# Nanobody mutations against flagellar basal-body rod protein FlgF

Target, FlgF from a Deltaproteobacteria bacterium (possibly one domain): MKTEFASGIVTAALAIEKKMRIIADNVANINTPGYKKEIAVFSSRPFAQATLLVEMKGELDLRQGPLQSTGNPFDMAIGSEGFFVLQGPEGIRYTRKGSFRLDPEGYLVTADGHYVMGRNGRIMVEGKAFVVDEQGDVLVDGEPVDTLRIVSFPKGASLLREGHGLFRYEGDEGLIEEVEAPMVKQGFLEGSNVEGVEEMVELIETSRLFEAYQKVLQTMDEMADEAIRTIARI

Starting nanobody, numbered sequentially along the chain: EVQLVESGGGLVQPGGSLRLSCAASGFKFKNFAMSWVRQAPGKGLEWIGRIWSGGDTKYNPSLQSLVTISRDNSKNTLYLQMNSLRAEDTATYYCARNRLYSDEPDYWGQGTTVTVSS

The predicted pose of the binder on its target:
């Protein structure tokens, strides 16, 4: 009972600490274009007689953030669900961040040099008038060049956040779906979907709960339990 | 289950033409680049070419004048048109699906045999 009870408290404290990191990351990215906040999802499972294990995982909230006009023709936002498809040295990546530029050879790329992918591979912009319509069709000086690839993932898909607005998909590539009506908006960037006031309130509440768990662990440590000292080093 | 089934092989006289087909199922064909690869008897694999989902092609330079790759996304079918066939074009011809946005094949068909002989 005592060892199993301490394990339950430790797992709950660790889950709450993980939630605080999620909230802090969301707050840090309130102004990051295309950012999709993480939501903490808690679960519990029986572990032993009268003891529950608390588990927490982050899930992406894919709701669209507000669209903001920038006037930059290389900025664009997806008006529907979906992600731009990117190619980098480490493979295929996905993003909602539509902040692009041209590399020295004239390819459409992200700031990190990842190639923006169309239906015929990398997109070359040779000309002055770069236009992208609502279907993602790319025209340069009035001539069709390619169509942007905008894709969605099956429900429950594993998308791994890699920083700089990038996601990696680790599921079956055959299940990736093309978005038929992406409603691309050239000259706009999608803002973060983080709601700042709500996120700060959640951080305060979660911090107070974490402090309560730390006090319980401190009381148990004062009872000279070796497991409690080991827990406190976490 | 990903399946690729080649057809249209057989015996053809030198100088003749042949069109191979590859029926695809078990995946969203229109989203993938597709390739043709051949293997002459006793020889290694020789890449013929690749076609993007949007229709752009790239060919092995040594075969470019001989072959044309096309696709019909509505029928989930990949095609290889071969013209002016020579005895050295005798081989087993394989259809392959590439990994998404890559030149690397991940699924292969069983192949169809083309024999160019008098």
């Amino acid at each position: 009972m005592k060892t199993e009870f301490a394990s339950g408290i430790v797992t709950a404290a660790l889950a709450i600490e993980k939630k605080m990191r999620i909230i802090a990351d969301n707050v840090a990215n309130i102004n990051t274009p295309g950012y999709k906040k993480e939501i903490a999802v808690f679960s519990s499972r029986p572990f032993a007689q009268a003891t529950l294990l608390v588990e927490m995982k982050g899930e992406l909230d894919l709701r669209q953030g507000p669209l903001q006009s920038t006037g930059n023709p290389f900025d664009m936002a997806i008006g529907s669900e979906g992600f731009f498809v990117l190619q980098g040295p480490e493979g295929i990546r996905y993003t909602r961040k539509g902040s692009f530029r041209l590399d020295p050879e004239g390819y459409l790329v992200t700031a990190d040099g990842h190639y923006v992918m169309g239906r015929n591979g990398r997109i070359m912009v040779e000309g002055k008038a770069f236009v992208v319509d609502e279907q993602g069709d790319v025209l340069v000086d009035g001539e069709p060049v390619d169509t942007l690839r905008i894709v969605s993932f099956p429900k429950g898909a594993s998308l791994l956040r890699e920083g700089h607005g990038l996601f990696r998909y680790e599921g079956d590539e055959g299940l990736i779906e093309e978005v038929e009506a992406p409603m691309v908006k050239q000259g706009f960037l999608e803002g973060s979907n983080v709601e700042g006031v709500e996120e700060m309130v959640e951080l305060i509440e979660t911090s107070r709960l974490f402090e309560a768990y730390q006090k319980v662990l401190q009381t148990m440590d004062e009872m000279a339990d070796e497991a409690i000292r080991t827990i406190a080093r976490i | 289950e990903v399946q690729l089934v080649e057809s249209g092989g057989g015996l053809v006289q030198p100088g003749g033409s042949l069109r191979l087909s590859c029926a695809a199922s078990g995946f969203k064909f229109k989203n993938f680049a597709m390739s043709w690869v051949r293997q002459a008897p006793g020889k290694g694999l020789e890449w013929i070419g690749r076609i993007w989902s949007g229709g752009d092609t790239k060919y092995n330079p040594s075969l470019q004048s001989l072959v044309t790759i096309s696709r019909d996304n509505s029928k989930n079918t990949l095609y290889l048109q071969m013209n002016s066939l020579r005895a050295e074009d005798t081989a087993t011809y394989y259809c392959a699906r590439n990994r998404l946005y890559s030149d690397e094949p991940d699924y292969w068909g069983q192949g169809t045999t083309v024999t160019v002989s008098s």

All structures and outcomes here were computed predictions, and nothing was measured in a lab.

## W52N

The binder's W52, in CDR2, lay against target loop residues N120 and G121 and hydrogen-bonded to the N120 backbone. Asparagine was predicted to be severely damaging, so the starting design remained the incumbent. The model could no longer place the binder reliably, perhaps because a small amide could not cover the loop as a ring did.

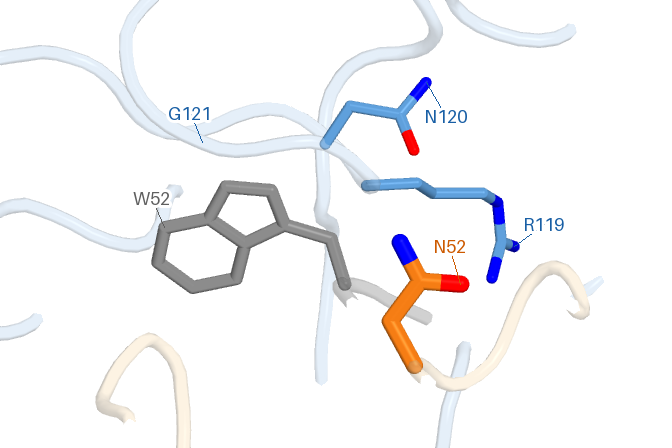
W52N beside target R119, N120 and G121, with the old side chain gray, the new one orange and target residues blue. These views use one predicted model apiece and draw its polar contacts as dashes; the text counts only contacts that most of the models share.

## L100P

In CDR3, the binder's L100 touched target E173 and I176, and its backbone hydrogen-bonded to E173. Proline made binding far less likely, by the model, and was dropped. No dependable complex emerged. Proline lacks an amide hydrogen and restricts the backbone, which may have broken that bond or distorted CDR3.

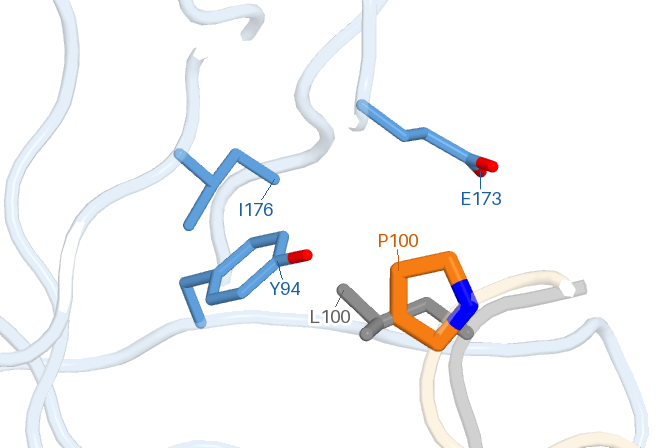
L100P with target Y94, E173 and I176.

## S53R

The binder's S53, in CDR2, hydrogen-bonded to the backbone of target R119. Arginine was expected to hurt badly, and the incumbent stood. The binding arrangement became uncertain, plausibly because a long, positive side chain fitted poorly beside target R119 and R149.

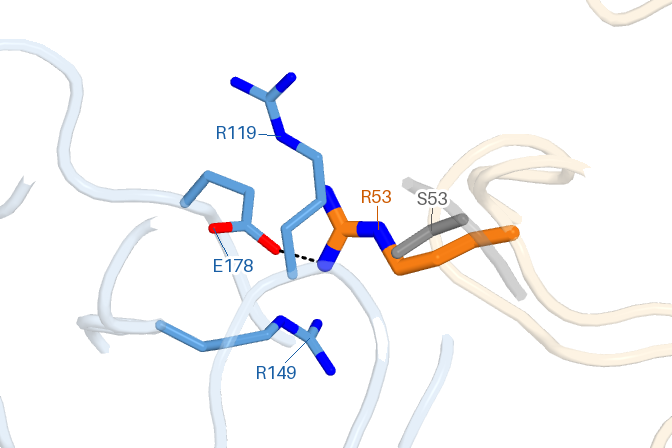
S53R near target R119, R149 and E178.

## W52F

This design put phenylalanine in place of the binder tryptophan that covered target N120 and G121. The mutation was predicted to be advantageous and entered the incumbent. F52 still rested on N120 but lost the hydrogen bond and the G121 contact. A compact aromatic ring apparently sufficed, although the contacts did not explain the gain.

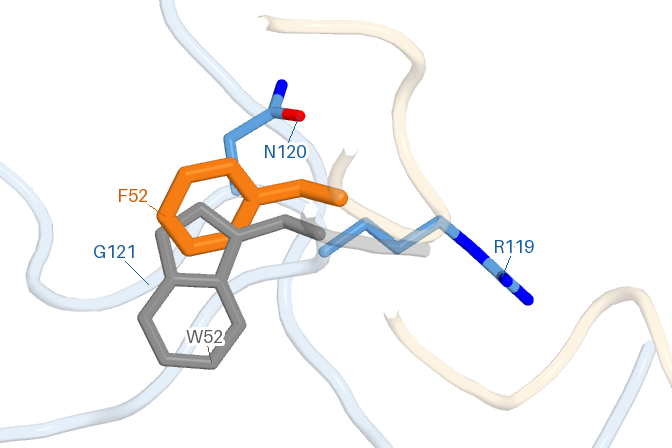
W52F beside target R119, N120 and G121.

## D56Y

The binder's D56, in CDR2, leaned on target N120 and bonded to it through its own backbone. With tyrosine, the design was less likely to bind, by the model, and was set aside. Y56 kept both interactions, leaving the cause unclear; losing a negative charge near an arginine-bearing target loop may have mattered.

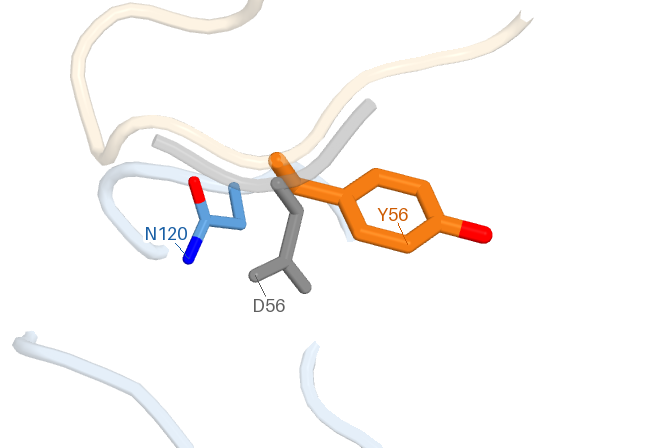
D56Y next to target N120.

## G54R and R99S

The backbone of binder G54, in CDR2, hydrogen-bonded to target R119 and N120, while R99 in CDR3 formed a salt bridge with target E173. Together the mutations were predicted to be highly damaging, and neither was kept. The model found no convincing placement. Crowding at the glycine or loss of the salt bridge could have been responsible.

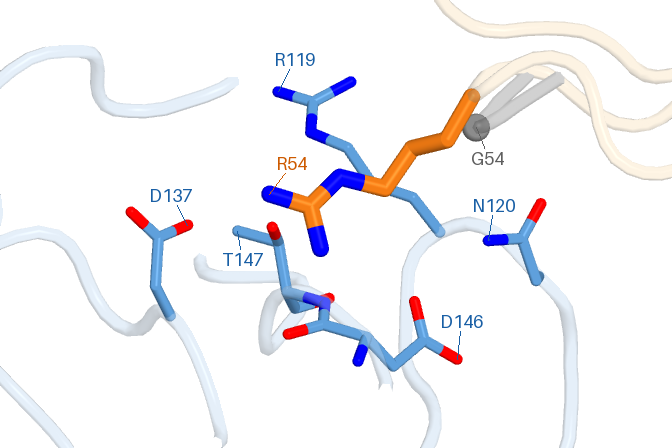
G54R laid onto the earlier design's pose, with target R119, N120, D137, D146 and T147.

## S53D

In the incumbent, S53 hydrogen-bonded to target R149 as well as the R119 backbone. Aspartate was expected to hurt and was not adopted. D53 formed salt bridges with both arginines, and binder F52 and Y101 gained contacts. However, backbone hydrogen bonds from binder N31 to target R149 and from binder Y101 to target Q87 disappeared, suggesting that the charge pairing came at the expense of the surrounding fit.

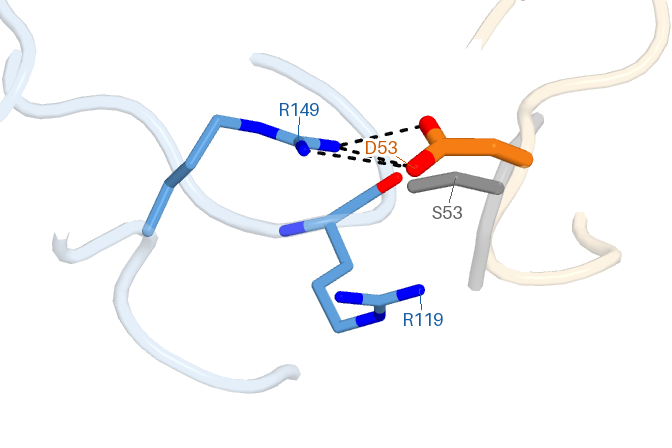
D53 from the S53D mutation, with target R119 and R149.

## D56Q and R99N

Two charged binder residues became amides: D56, which contacted target N120, and R99, which paired with target E173. By the model, this design was much less likely to bind, and the incumbent stayed. Its docking was too uncertain to interpret. Either lost charge might have contributed.

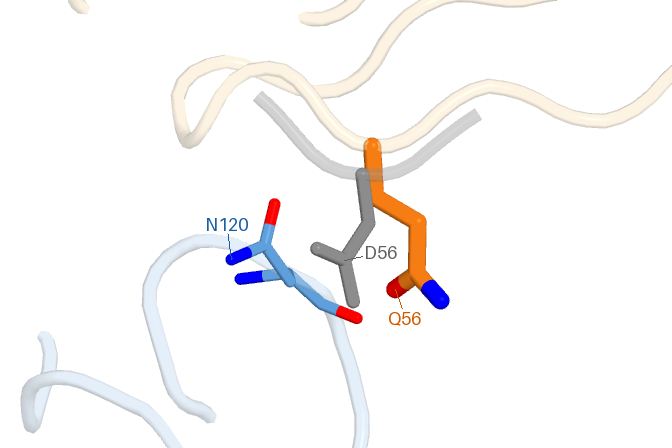
D56Q next to target N120.

## G55L

The binder's G55, in CDR2, made a backbone hydrogen bond to target N120. Leucine was predicted to be tolerated, with no clear benefit, so glycine was retained. L55 preserved the bond and added no contact, probably because its side chain pointed away from the target.

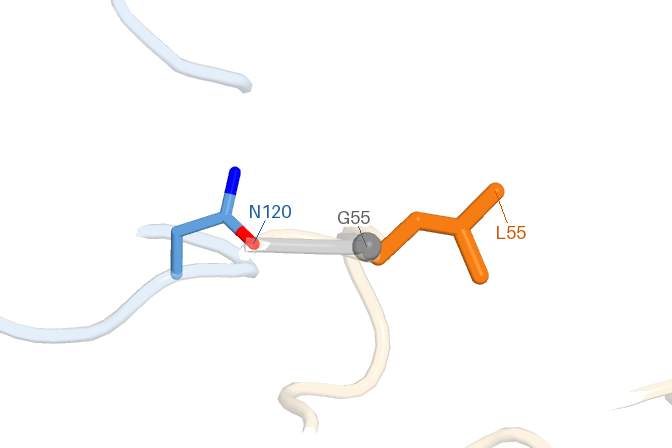
G55L beside target N120.

## S53Q and Y101W

Binder S53 bonded to target R119 and R149. In CDR3, Y101 nestled against target strand residues V85, I92 and R149, with a backbone hydrogen bond to Q87. The pair of mutations was expected to hurt greatly and was discarded. No reliable structure of the complex resulted. Both side chains had grown, and either may have overfilled its site.

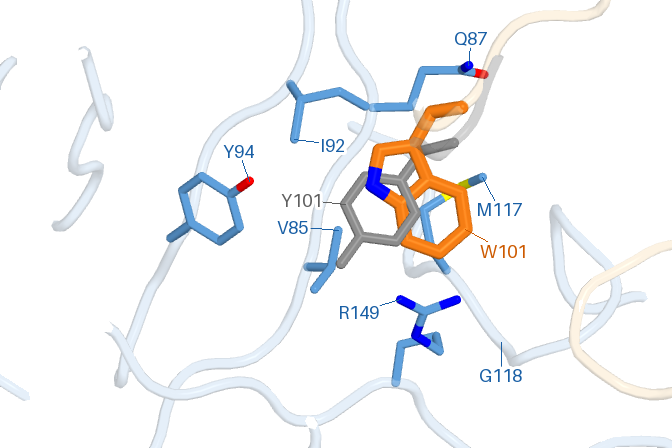
Y101W among target residues including V85, Q87, I92 and R149.

## S53V and L100W

This design replaced the binder serine that bonded to target R119 and R149, and the leucine that touched target E173 and I176. It was far more likely to bind, by the model, and became the incumbent.

V53 packed against both arginines, while W100 kept the leucine's contacts and also reached target R149 and V151. Binder Y101 gained contacts with target G118 and G121, and the salt bridge from binder R99 was lost. Broader packing was the likely benefit, since arginine offers a hydrocarbon stem and a flat face as well as charge. This design alone could not apportion the credit.

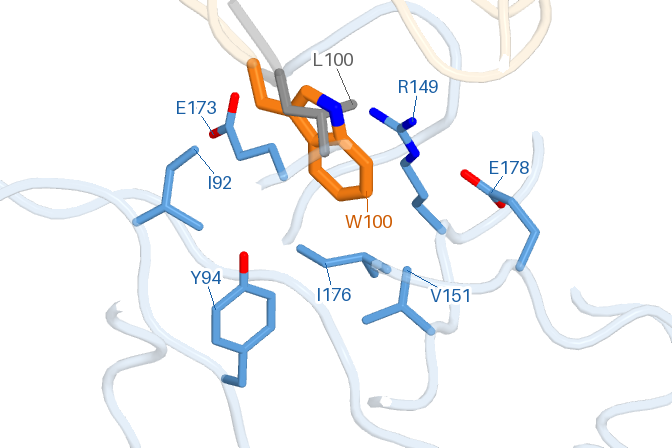
L100W among target residues including R149, V151, E173 and I176.

## N31D

In CDR1, the binder's N31 sat against target E178 and made a backbone hydrogen bond to target R149. Aspartate was predicted to be very damaging and was rejected. D31 kept both contacts but put a negative charge beside E178, making repulsion the probable cause. Binder Y101 also lost touch with target V85.

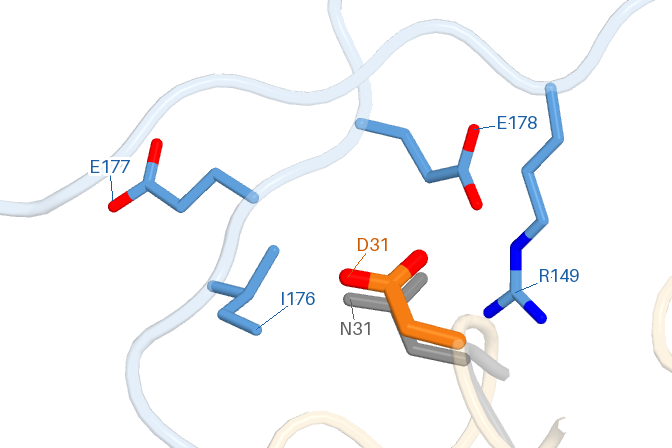
N31D with target R149, I176, E177 and E178.

## P105M

The binder's P105, in CDR3, had no consistent contact with the target. Methionine was expected to help and was carried forward. M105 made no lasting contact either, so the interface offered no explanation. Removing proline's constraint may have let CDR3 settle more favorably.

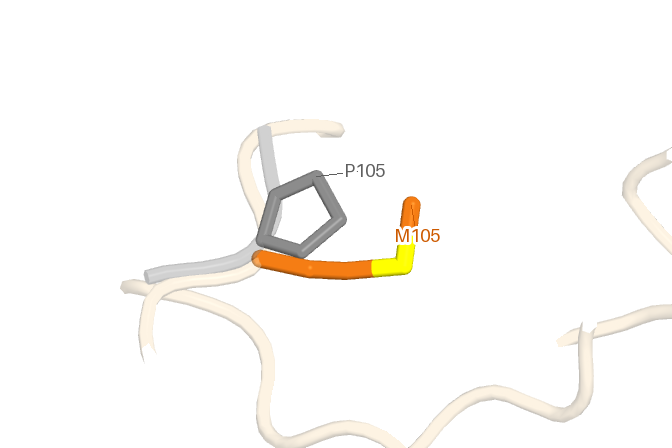
P105M, with no target residue close enough to draw.

## F52L and W100L

Binder F52 rested on target N120, and W100 spanned target R149, V151, E173 and I176. Two leucines made binding much less likely, by the model, so both aromatics stayed. L52 still touched N120, but L100 reached only E173, and binder N31 left target E178. Reduced packing probably contributed, though the two effects were not separated.

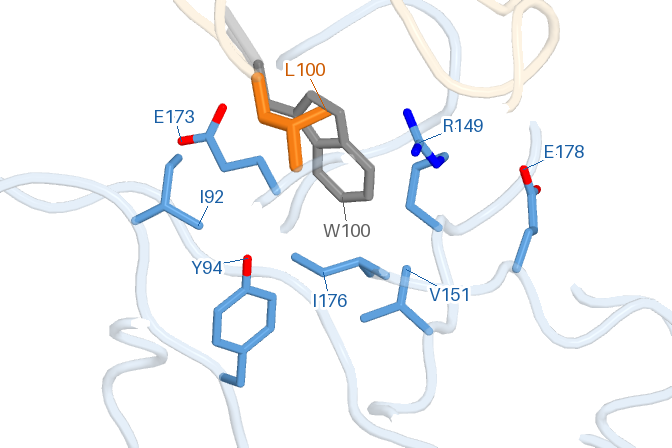
W100L with target residues including R149, V151, E173 and I176.

## W100N

Here the binder tryptophan covering target R149, V151, E173 and I176 was mutated alone. Asparagine was predicted to be damaging, leaving the incumbent unchanged. N100 retained only the packing and backbone bond with E173. Binder K28 gained packing against target E177, while binder N31 lost it with target E178. This suggested that the large ring's reach mattered in its own right.

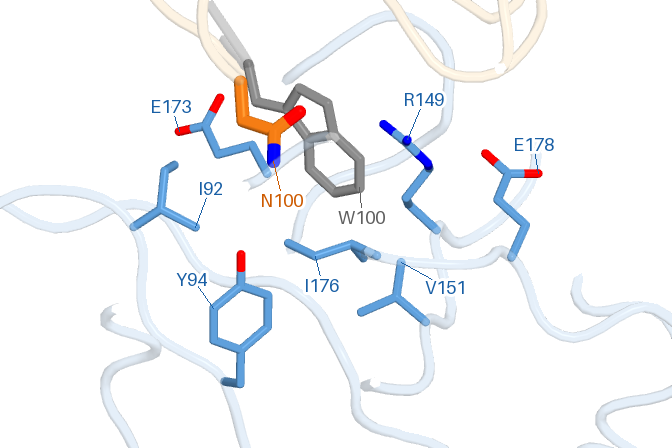
W100N with target residues including R149, V151, E173 and I176.

## F32Y

The binder's F32, in CDR1, lay against target helix residues E173 and G174. Adding a hydroxyl was expected to hurt, and phenylalanine was kept. Y32 traded that packing for a hydrogen bond to the G174 backbone. Binder W100 gained contacts with target I92 and Y94 but lost its backbone bond to E173, and binder N31 and Y101 each lost a contact. Accommodating the hydroxyl seemingly shifted the wider interface.

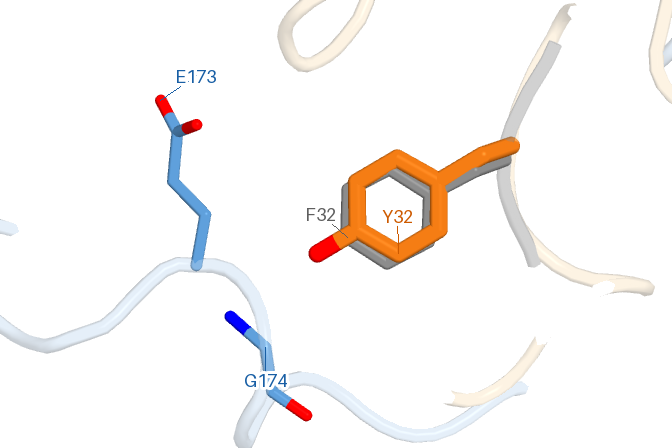
F32Y beside target E173 and G174.

## W52F, S53V, L100W and P105M together

The best design carried these four mutations and was far more likely to bind than the start, by the model, with a confidently predicted interface.

Final sequence: EVQLVESGGGLVQPGGSLRLSCAASGFKFKNFAMSWVRQAPGKGLEWIGRIFVGGDTKYNPSLQSLVTISRDNSKNTLYLQMNSLRAEDTATYYCARNRWYSDEMDYWGQGTTVTVSS

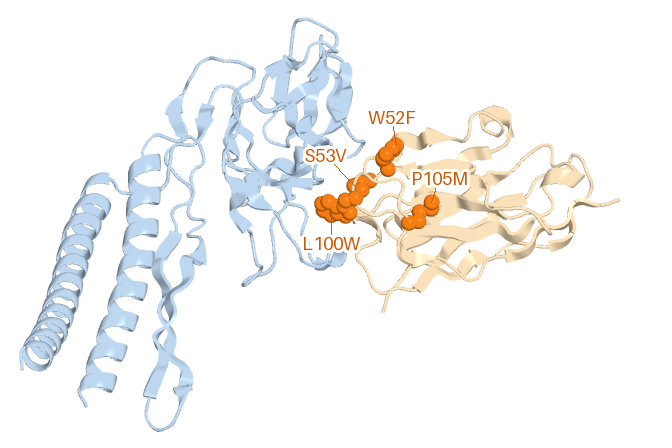
The whole final complex, with the target pale blue, the binder pale orange and the mutated side chains as orange spheres.

The predictions favored aromatic CDR3 residues on the target's strands: W100 reaching from target R149 and V151 to E173 and I176, and Y101 against target V85, I92, M117 and R149. Away from the contacts, they preferred methionine to proline at binder position 105.

In CDR2, they favored phenylalanine at 52, a compact valine at 53 (seen only alongside W100), and backbone hydrogen bonds from positions 53 to 56 to target R119 and N120. In CDR1, the preferred design kept a neutral N31, a hydroxyl-free F32, and K28 and K30 paired with target E177 and E180.

The binder changes they disfavored were charge at 53, negative charge at 31, asparagine at 52 or 100, proline at 100 and tyrosine at 32 or 56. A new salt bridge or hydrogen bond was not predicted to pay off where existing backbone bonds were lost with it.